Designing a minibinder against GTP cyclohydrolase 1

Target, GTP cyclohydrolase 1 from leotiomyceta: MLQCLGEDPTREGLVATPERFASAMLYLTEGYSQDPLDVVESAIFRENSQLVLVKDIEICSLCEHHMLPFIGKIHIGYVPNGQVLGLSKLARIASIFSRRLQIQERLTENVALAIESILKPQGVGVIIEATHMCMIMRGVKKSNAVATTKWMTGVLQEDTAAKKEFYSLLNR

Starting binder: GRMEELMAEAEALLAFAAGFDDSEEMRDIRFRLGYMGYILSALYPKRDDPSARLRIEILMDNMERRMEELRRILEERAQ

In silico complex, binder last:
């Protein structure tokens, strides 16, 4: 690769570049080797709580089409059904699925369904807002285009009042 | 093995793509093929590492699918 660009792959600044890139690619796909259940450990607690929302969790993932990043924020909420999860574990679940080859829609669904499976809540709501490097680097758009995806289950899908509360808190 | 074959296919496809015009679409295709070749070259030293094997195989599966898609686009342009 470096030789095709007309560079000397043995020059000091480049000699470690292929190894650094390979290590980065393996790191960014390590989520395939991780299980969300192991990450939550014993951080599930029996609690009565209304809507739980953690917003503005930073994410970085790889678009499976170009192997280029999409970067942004994931917002995660759920209405408990007698069990709550340690707040930091929501971000760890998002990290597991983000560190895979992805499309933004699938990443949104993966996180929502994992939370649903682990906590069996009354409802889950997940929203991702991300910028895709493949759109920027291809010169298709000059703008700061943000792709938004969502996945809702249970009361956050079916109950208009609960859904409205979720979006109201998200927009604060 | 498999990784050497993918690298050879990526180089051949890049060479084939070089014969097309300099449109934005063709520049994008040549970029993607070159980038895939770079990824394969960077993974080559780790091809036999047991700790990395699963992820390398998943990456190769994805690259194969992307190269097949790009091959079809190039074949359509060659008509």
């Amino acid at each position: 690769m470096l030789q095709c660009l007309g560079e000397d792959p043995t020059r000091e600044g480049l000699v470690a570049t292929p190894e650094r890139f390979a290590s980065a690619m393996l790191y960014l796909t390590e989520g395939y080797s991780q299980d969300p259940l192991d990450v939550v450990e014993s951080a599930i607690f029996r609690e009565n709580s209304q809507l739980v929302l953690v917003k503005d969790i930073e994410i970085c993932s790889l678009c499976e089409h170009h192997m280029l990043p999409f970067i942004g924020k994931i917002h995660i909420g759920y209405v408990p059904n007698g069990q709550v999860l340690g707040l930091s574990k929501l971000a760890r679940i998002a990290s597991i699925f983000s560190r895979r080859l992805q499309i933004q829609e699938r990443l949104t669904e993966n996180v929502a369904l994992a939370i649903e499976s682990i906590l069996k809540p009354q409802g889950v709501g997940v929203i991702i807002e991300a910028t895709h490097m493949c759109m920027i680097m291809r010169g298709v758009k000059k703008s700061n285009a943000v792709a938004t995806t969502k996945w809702m289950t249970g009361v956050l899908q079916e109950d208009t009042a609960a859904k409205k509360e979720f979006y109201s808190l998200l927009n604060r | 093995g498999r990784m050497e074959e993918l690298m050879a296919e990526a180089e051949a496809l890049l060479a084939f793509a070089a014969g097309f015009d300099d449109s934005e679409e063709m520049r994008d295709i040549r970029f993607r093929l070159g980038y895939m070749g770079y990824i394969l070259s960077a993974l080559y030293p780790k091809r036999d590492d047991p700790s990395a094997r699963l992820r390398i195989e998943i990456l190769m599966d994805n690259m194969e699918r992307r190269m097949e898609e790009l091959r079809r686009i190039l074949e359509e342009r060659a008509q």

All structures and binding effects here are computed, and none has been tested by experiment.

1. Is predicted binding to the target enhanced by I58A, in the binder's third helix? Result: Yes, greatly. The starting binder has no reliable modelled placement, whereas the variant settles with Ala58 against the target's Tyr32. Isoleucine is probably too bulky here, and alanine's single methyl group lets the helix approach. This variant becomes the working design.

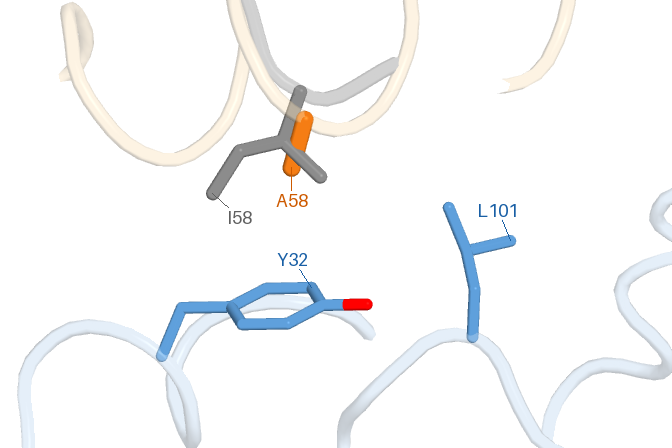
I58A near target Tyr32 and Leu101, with the old side chain gray, the new one orange and target residues blue. Here and below, any dashes link polar atoms that lie close in one sampled model; some don't hold up in repeat predictions, and the text doesn't count them.

2. How should the predicted effect of R55K on affinity be classified: enhancing, neutral or detrimental? Result: Strongly detrimental. Arg55, in the third helix, hydrogen-bonds to the backbone of target Leu26 and lies against Leu26, Thr29 and Glu30. With lysine, the binder's position becomes uncertain. Since the positive charge is preserved, arginine's reach and broad guanidinium group seem to be what matter. Arg55 stays.

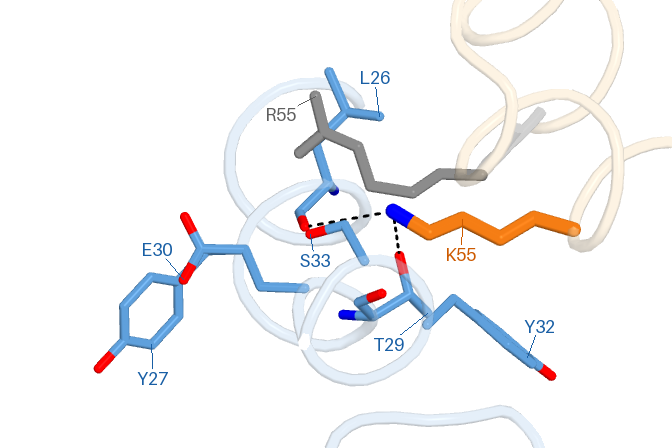
R55K with target Leu26, Tyr27, Thr29, Glu30, Tyr32 and Ser33.

3. Could Y35H, in the second helix, weaken the interaction? Result: Yes, the predicted weakening is large. Tyr35 touches target Phe21, Met67 and Leu68 and hydrogen-bonds to the Met67 backbone. The histidine variant finds no dependable fit. Its shorter, more polar side chain probably cannot both cover this hydrophobic patch and reach the backbone, so tyrosine is retained.

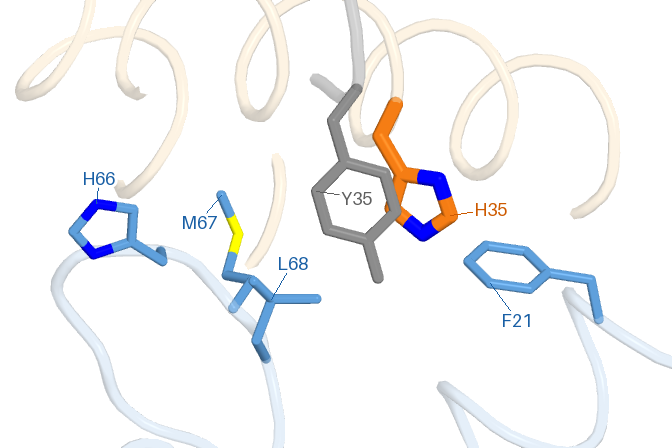
Y35H, overlaid on the earlier design's pose, with target Phe21, His66, Met67 and Leu68.

4. If R66N were the only difference from the working design, would predicted binding remain the same? Result: No, it would fall sharply. From the third helix, Arg66 reaches a target loop, hydrogen-bonding to the Glu64 backbone and resting on His65. The asparagine variant cannot be placed with confidence. Asparagine can also donate hydrogen bonds, but is uncharged and likely too short. The change is dropped.

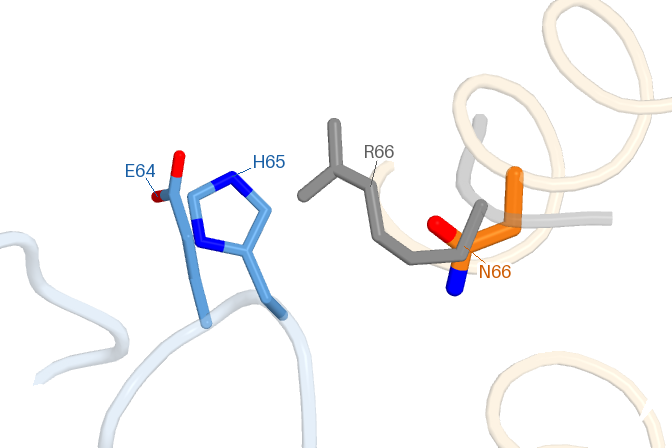
R66N beside target Glu64 and His65.

5. Does Y38I, in the second helix, enhance predicted binding? Result: No, it greatly diminishes it. Tyr38 leans on target Phe21, and isoleucine keeps that contact while adding target Met1. Elsewhere, binder Asp28 gains a hydrogen bond to target His66, and binder Phe31 and Ala42 meet target Leu68 and Ala22, respectively. These gains leave the result unexplained, though an aromatic ring may suit Phe21 better. Tyr38 stays.

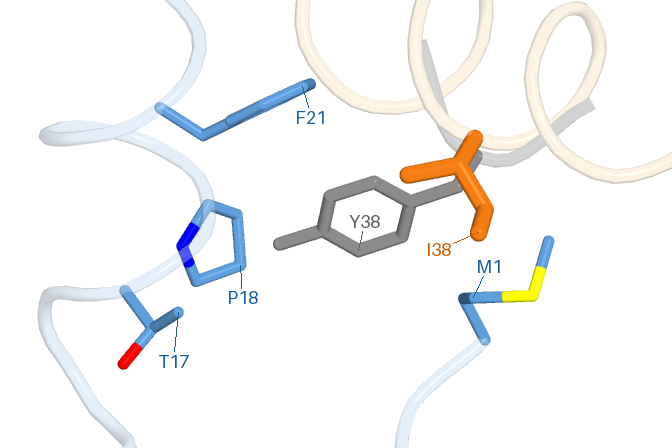
Y38I with target Met1, Thr17, Pro18 and Phe21.

6. Is R32W expected to be enhancing, neutral or detrimental for affinity? Result: Detrimental, by a wide margin. Arg32, in the second helix, hydrogen-bonds to the backbone of target His65 and lies against His66. Tryptophan touches His66 and Leu68 but loses the hydrogen bond. Binder Leu59 and Asn62 gain contact with target Met67, while binder Met36 loses it and binder Arg66 releases target Glu64 and His65. The bulky ring appears to shift the binder at the cost of its polar anchors, and is discarded.

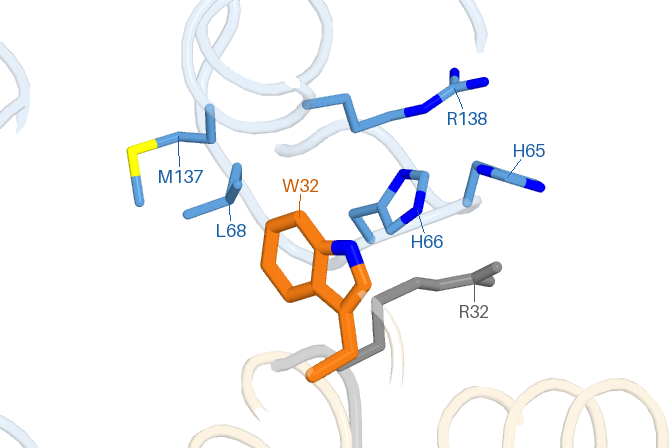
R32W with target His65, His66, Leu68, Met137 and Arg138.

7. Might N62L, in the third helix, loosen the interaction? Result: Yes, it is predicted to do so severely. Asn62 hydrogen-bonds to the backbone of target Glu64 and touches Glu64 and Leu101. With leucine, no clear binding arrangement emerges. Leucine is similar in size but has no amide, so it may cover a polar backbone group without giving it a partner. Asn62 is kept.

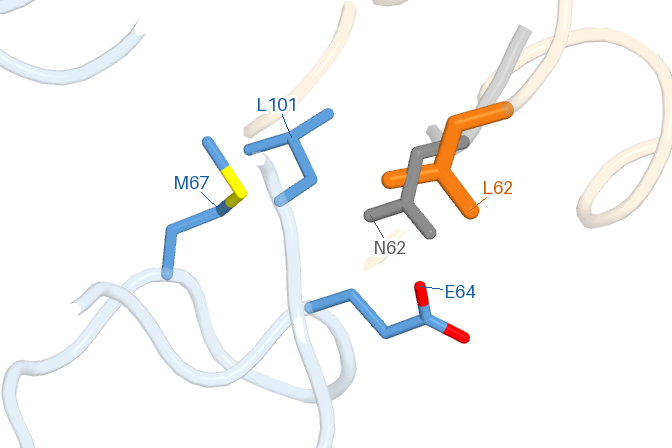
N62L near target Glu64, Met67 and Leu101.

8. With A58V as the only change, would modelled binding hold steady? Result: No, it would decrease substantially. Valine still touches target Tyr32, as alanine does, but binder Met63 loses contact with target Met67. The extra methyl groups may push the third helix outward. Both branched residues tried here, isoleucine and valine, fare much worse than alanine, suggesting a tight space. Ala58 remains.

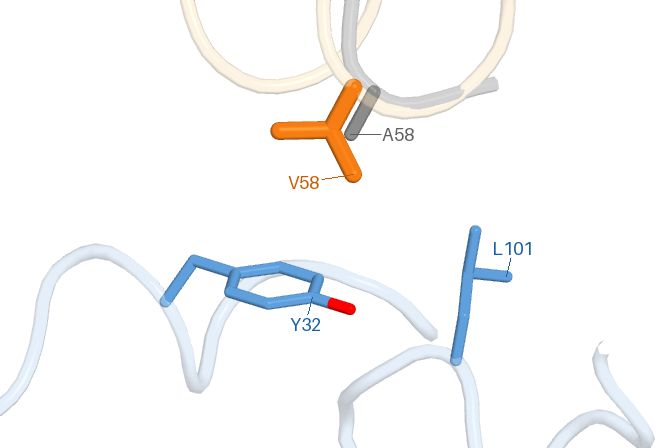
A58V next to target Tyr32 and Leu101.

9. Is the R32Q variant predicted to bind more strongly? Result: No, much more weakly. Arginine's hold on target His65 and His66 gives way to an unresolved binder position. Glutamine is polar and less bulky than tryptophan, but it is neutral and shorter than arginine, so polarity alone seems insufficient. The working design is unchanged.

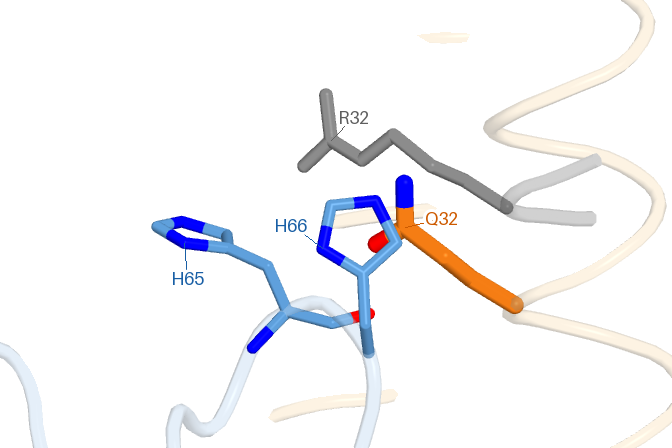
R32Q beside target His65 and His66.

10. Which describes the computed effect of I56M on affinity: enhancing, neutral or detrimental? Result: Markedly detrimental. Ile56, in the third helix, only grazes target Leu26, yet the methionine variant has no trustworthy placement. So light a contact does not explain the loss. Isoleucine may help support the binder's own helices, and it stays.

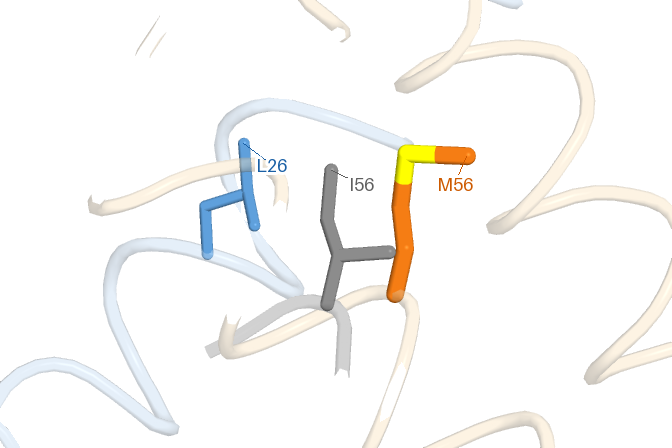
I56M, superimposed on the earlier design's pose, near target Leu26.

11. Could D28I, in the second helix, weaken binding? Result: Yes, the model suggests a large loss. Asp28 makes only marginal contact with target His66 and Arg138, but with isoleucine the complex is no longer well defined. A negative charge plausibly complements this polar, positively charged spot even without close packing, which a hydrocarbon side chain cannot do. Asp28 is retained.

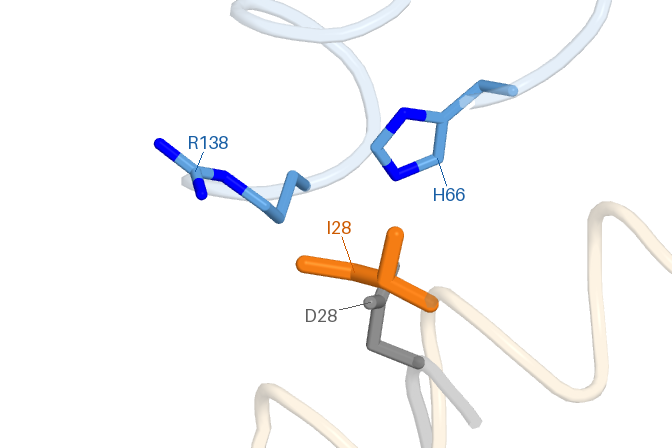
D28I, laid onto the earlier design's pose, with target His66 and Arg138.

12. If only F31L were introduced, would predicted binding stay the same? Result: No, it would drop steeply. Phe31, in the second helix, rests on target Met137, while the leucine variant lacks a convincing position on the target. Both residues are hydrophobic, so the ring's size and flat face, which pair well with methionine's sulfur, probably matter. Phe31 stays.

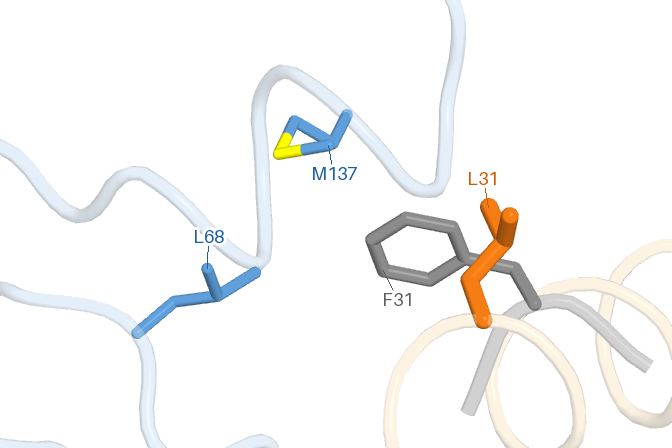
F31L, overlaid on the earlier design's pose, with target Leu68 and Met137.

13. Does N62I strengthen the predicted interaction? Result: No, it weakens it greatly. Like leucine, isoleucine cannot supply asparagine's side-chain hydrogen bond to the target's Glu64 backbone, and the binder's placement again becomes doubtful. Two hydrophobic shapes with the same outcome point to a need for the polar amide. Asn62 remains.

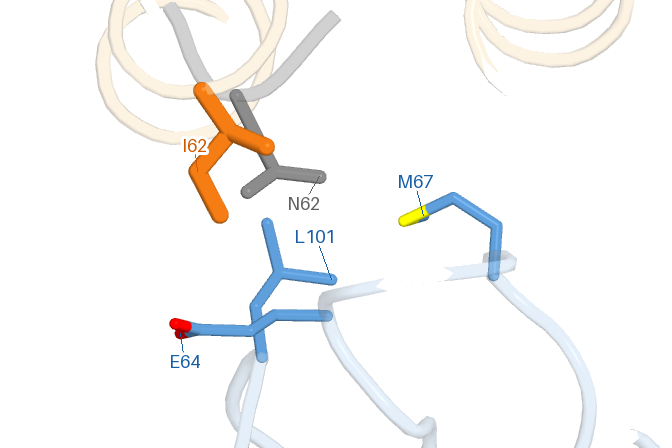
N62I with target Glu64, Met67 and Leu101.

14. Should R32M be classed as enhancing, neutral or detrimental for predicted affinity? Result: Strongly detrimental. Methionine is long and flexible, but cannot reproduce arginine's hydrogen bond to the backbone of target His65, and the variant has no secure fit. Together with tryptophan and glutamine, this suggests that the position needs both reach and a charged, hydrogen-bonding tip. Arg32 is kept.

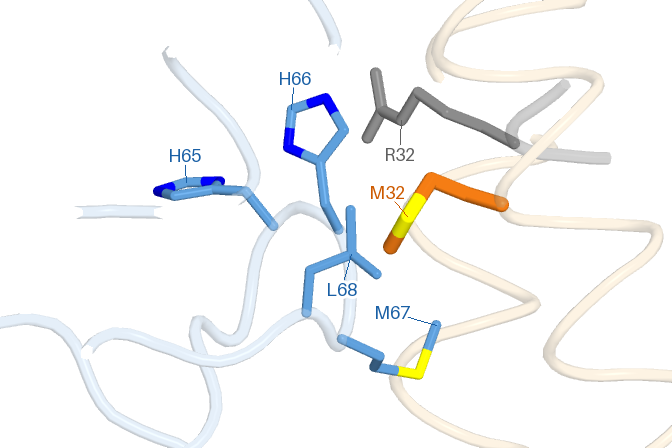
R32M, superimposed on the earlier design's pose, with target His65, His66, Met67 and Leu68.

15. Could L70M, in the third helix, weaken the interaction? Result: Unlikely; it is predicted to strengthen it. Neither leucine nor methionine touches the target consistently, but binder Asp28 now packs against and hydrogen-bonds to target His66. The effect is presumably indirect, perhaps a small adjustment between the binder's helices. That hydrogen bond also appears with Y38I, so it cannot guarantee an improvement. Met70 joins Ala58 in the working design.

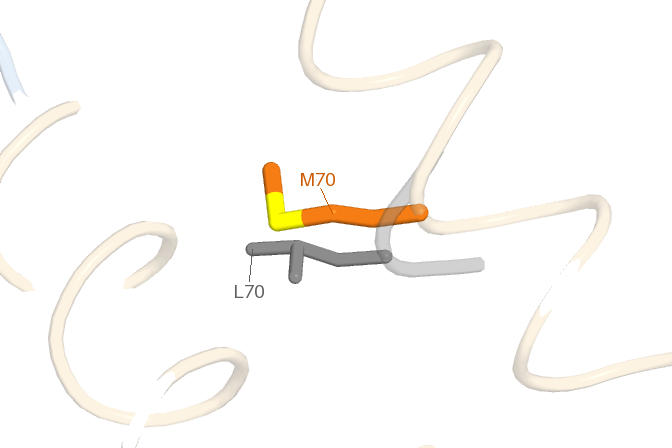
L70M, with no target residue close enough to be drawn.

16. If L59F alone distinguished a variant from the working design, would predicted binding remain the same? Result: No, it would increase. Leu59, in the third helix, touches target Thr29 and Leu101. Phenylalanine keeps both and adds target Met25, Leu62 and Met67, apparently filling a hydrophobic hollow more completely. Binder Tyr35 also gains contact with target His66, and binder Ala42 with target Phe21. The change is carried forward.

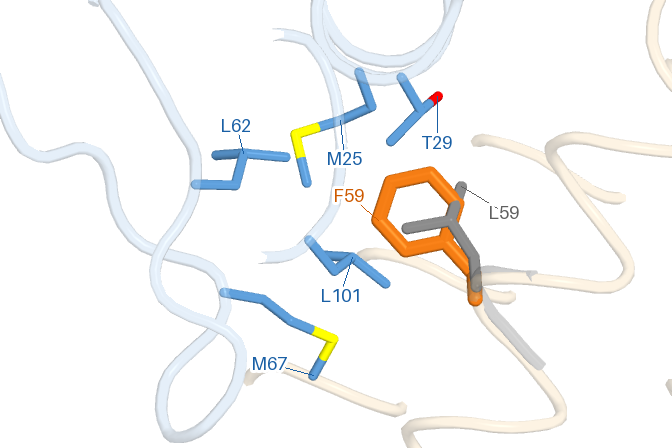
L59F among target Met25, Thr29, Leu62, Met67 and Leu101.

The best design overall combines I58A/L59F/L70M. It has a confidently modelled interface and is predicted to bind far better than the starting binder.

Final binder: GRMEELMAEAEALLAFAAGFDDSEEMRDIRFRLGYMGYILSALYPKRDDPSARLRIEAFMDNMERRMEEMRRILEERAQ

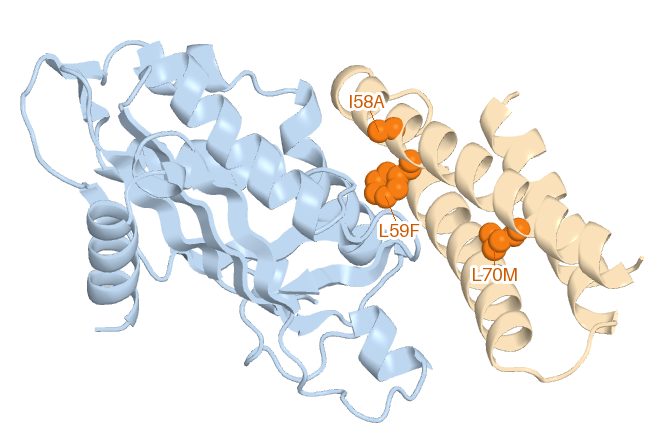
The final complex, with the target pale blue, the binder pale orange and side chains that differ from the start as orange spheres.

For this target, the predictions favor a hydrophobic center presented by the binder's second and third helices. Aromatic side chains suit binder Phe31 against target Leu68 and Met137, Tyr35 and Tyr38 against target Phe21, and Phe59 in the hollow around target Met25 and Met67. Binder Met36, Ile39, Ala42, Leu43, Ala52 and Met63 complete the packing, though no round varies them. Binder position 58 favors a small residue, alanine, opposite target Tyr32.

The predictions also favor polar side chains that reach the target's backbone: binder Arg32 to His65, Tyr35 to Met67, Arg55 to Leu26 and Asn62 to Glu64. In the final model, binder Arg66 forms a salt bridge with target Glu64, and binder Asp28 forms one with target Arg138 while hydrogen-bonding to His66. Binder Ile56 and Met70 are preferred despite little or no direct contact.

The changes the predictions disfavor are branched bulk at binder position 58, smaller replacements for the interface aromatics, hydrophobic residues at 28, 32 or 62, and shorter substitutes for the three anchoring arginines, even where the charge is preserved.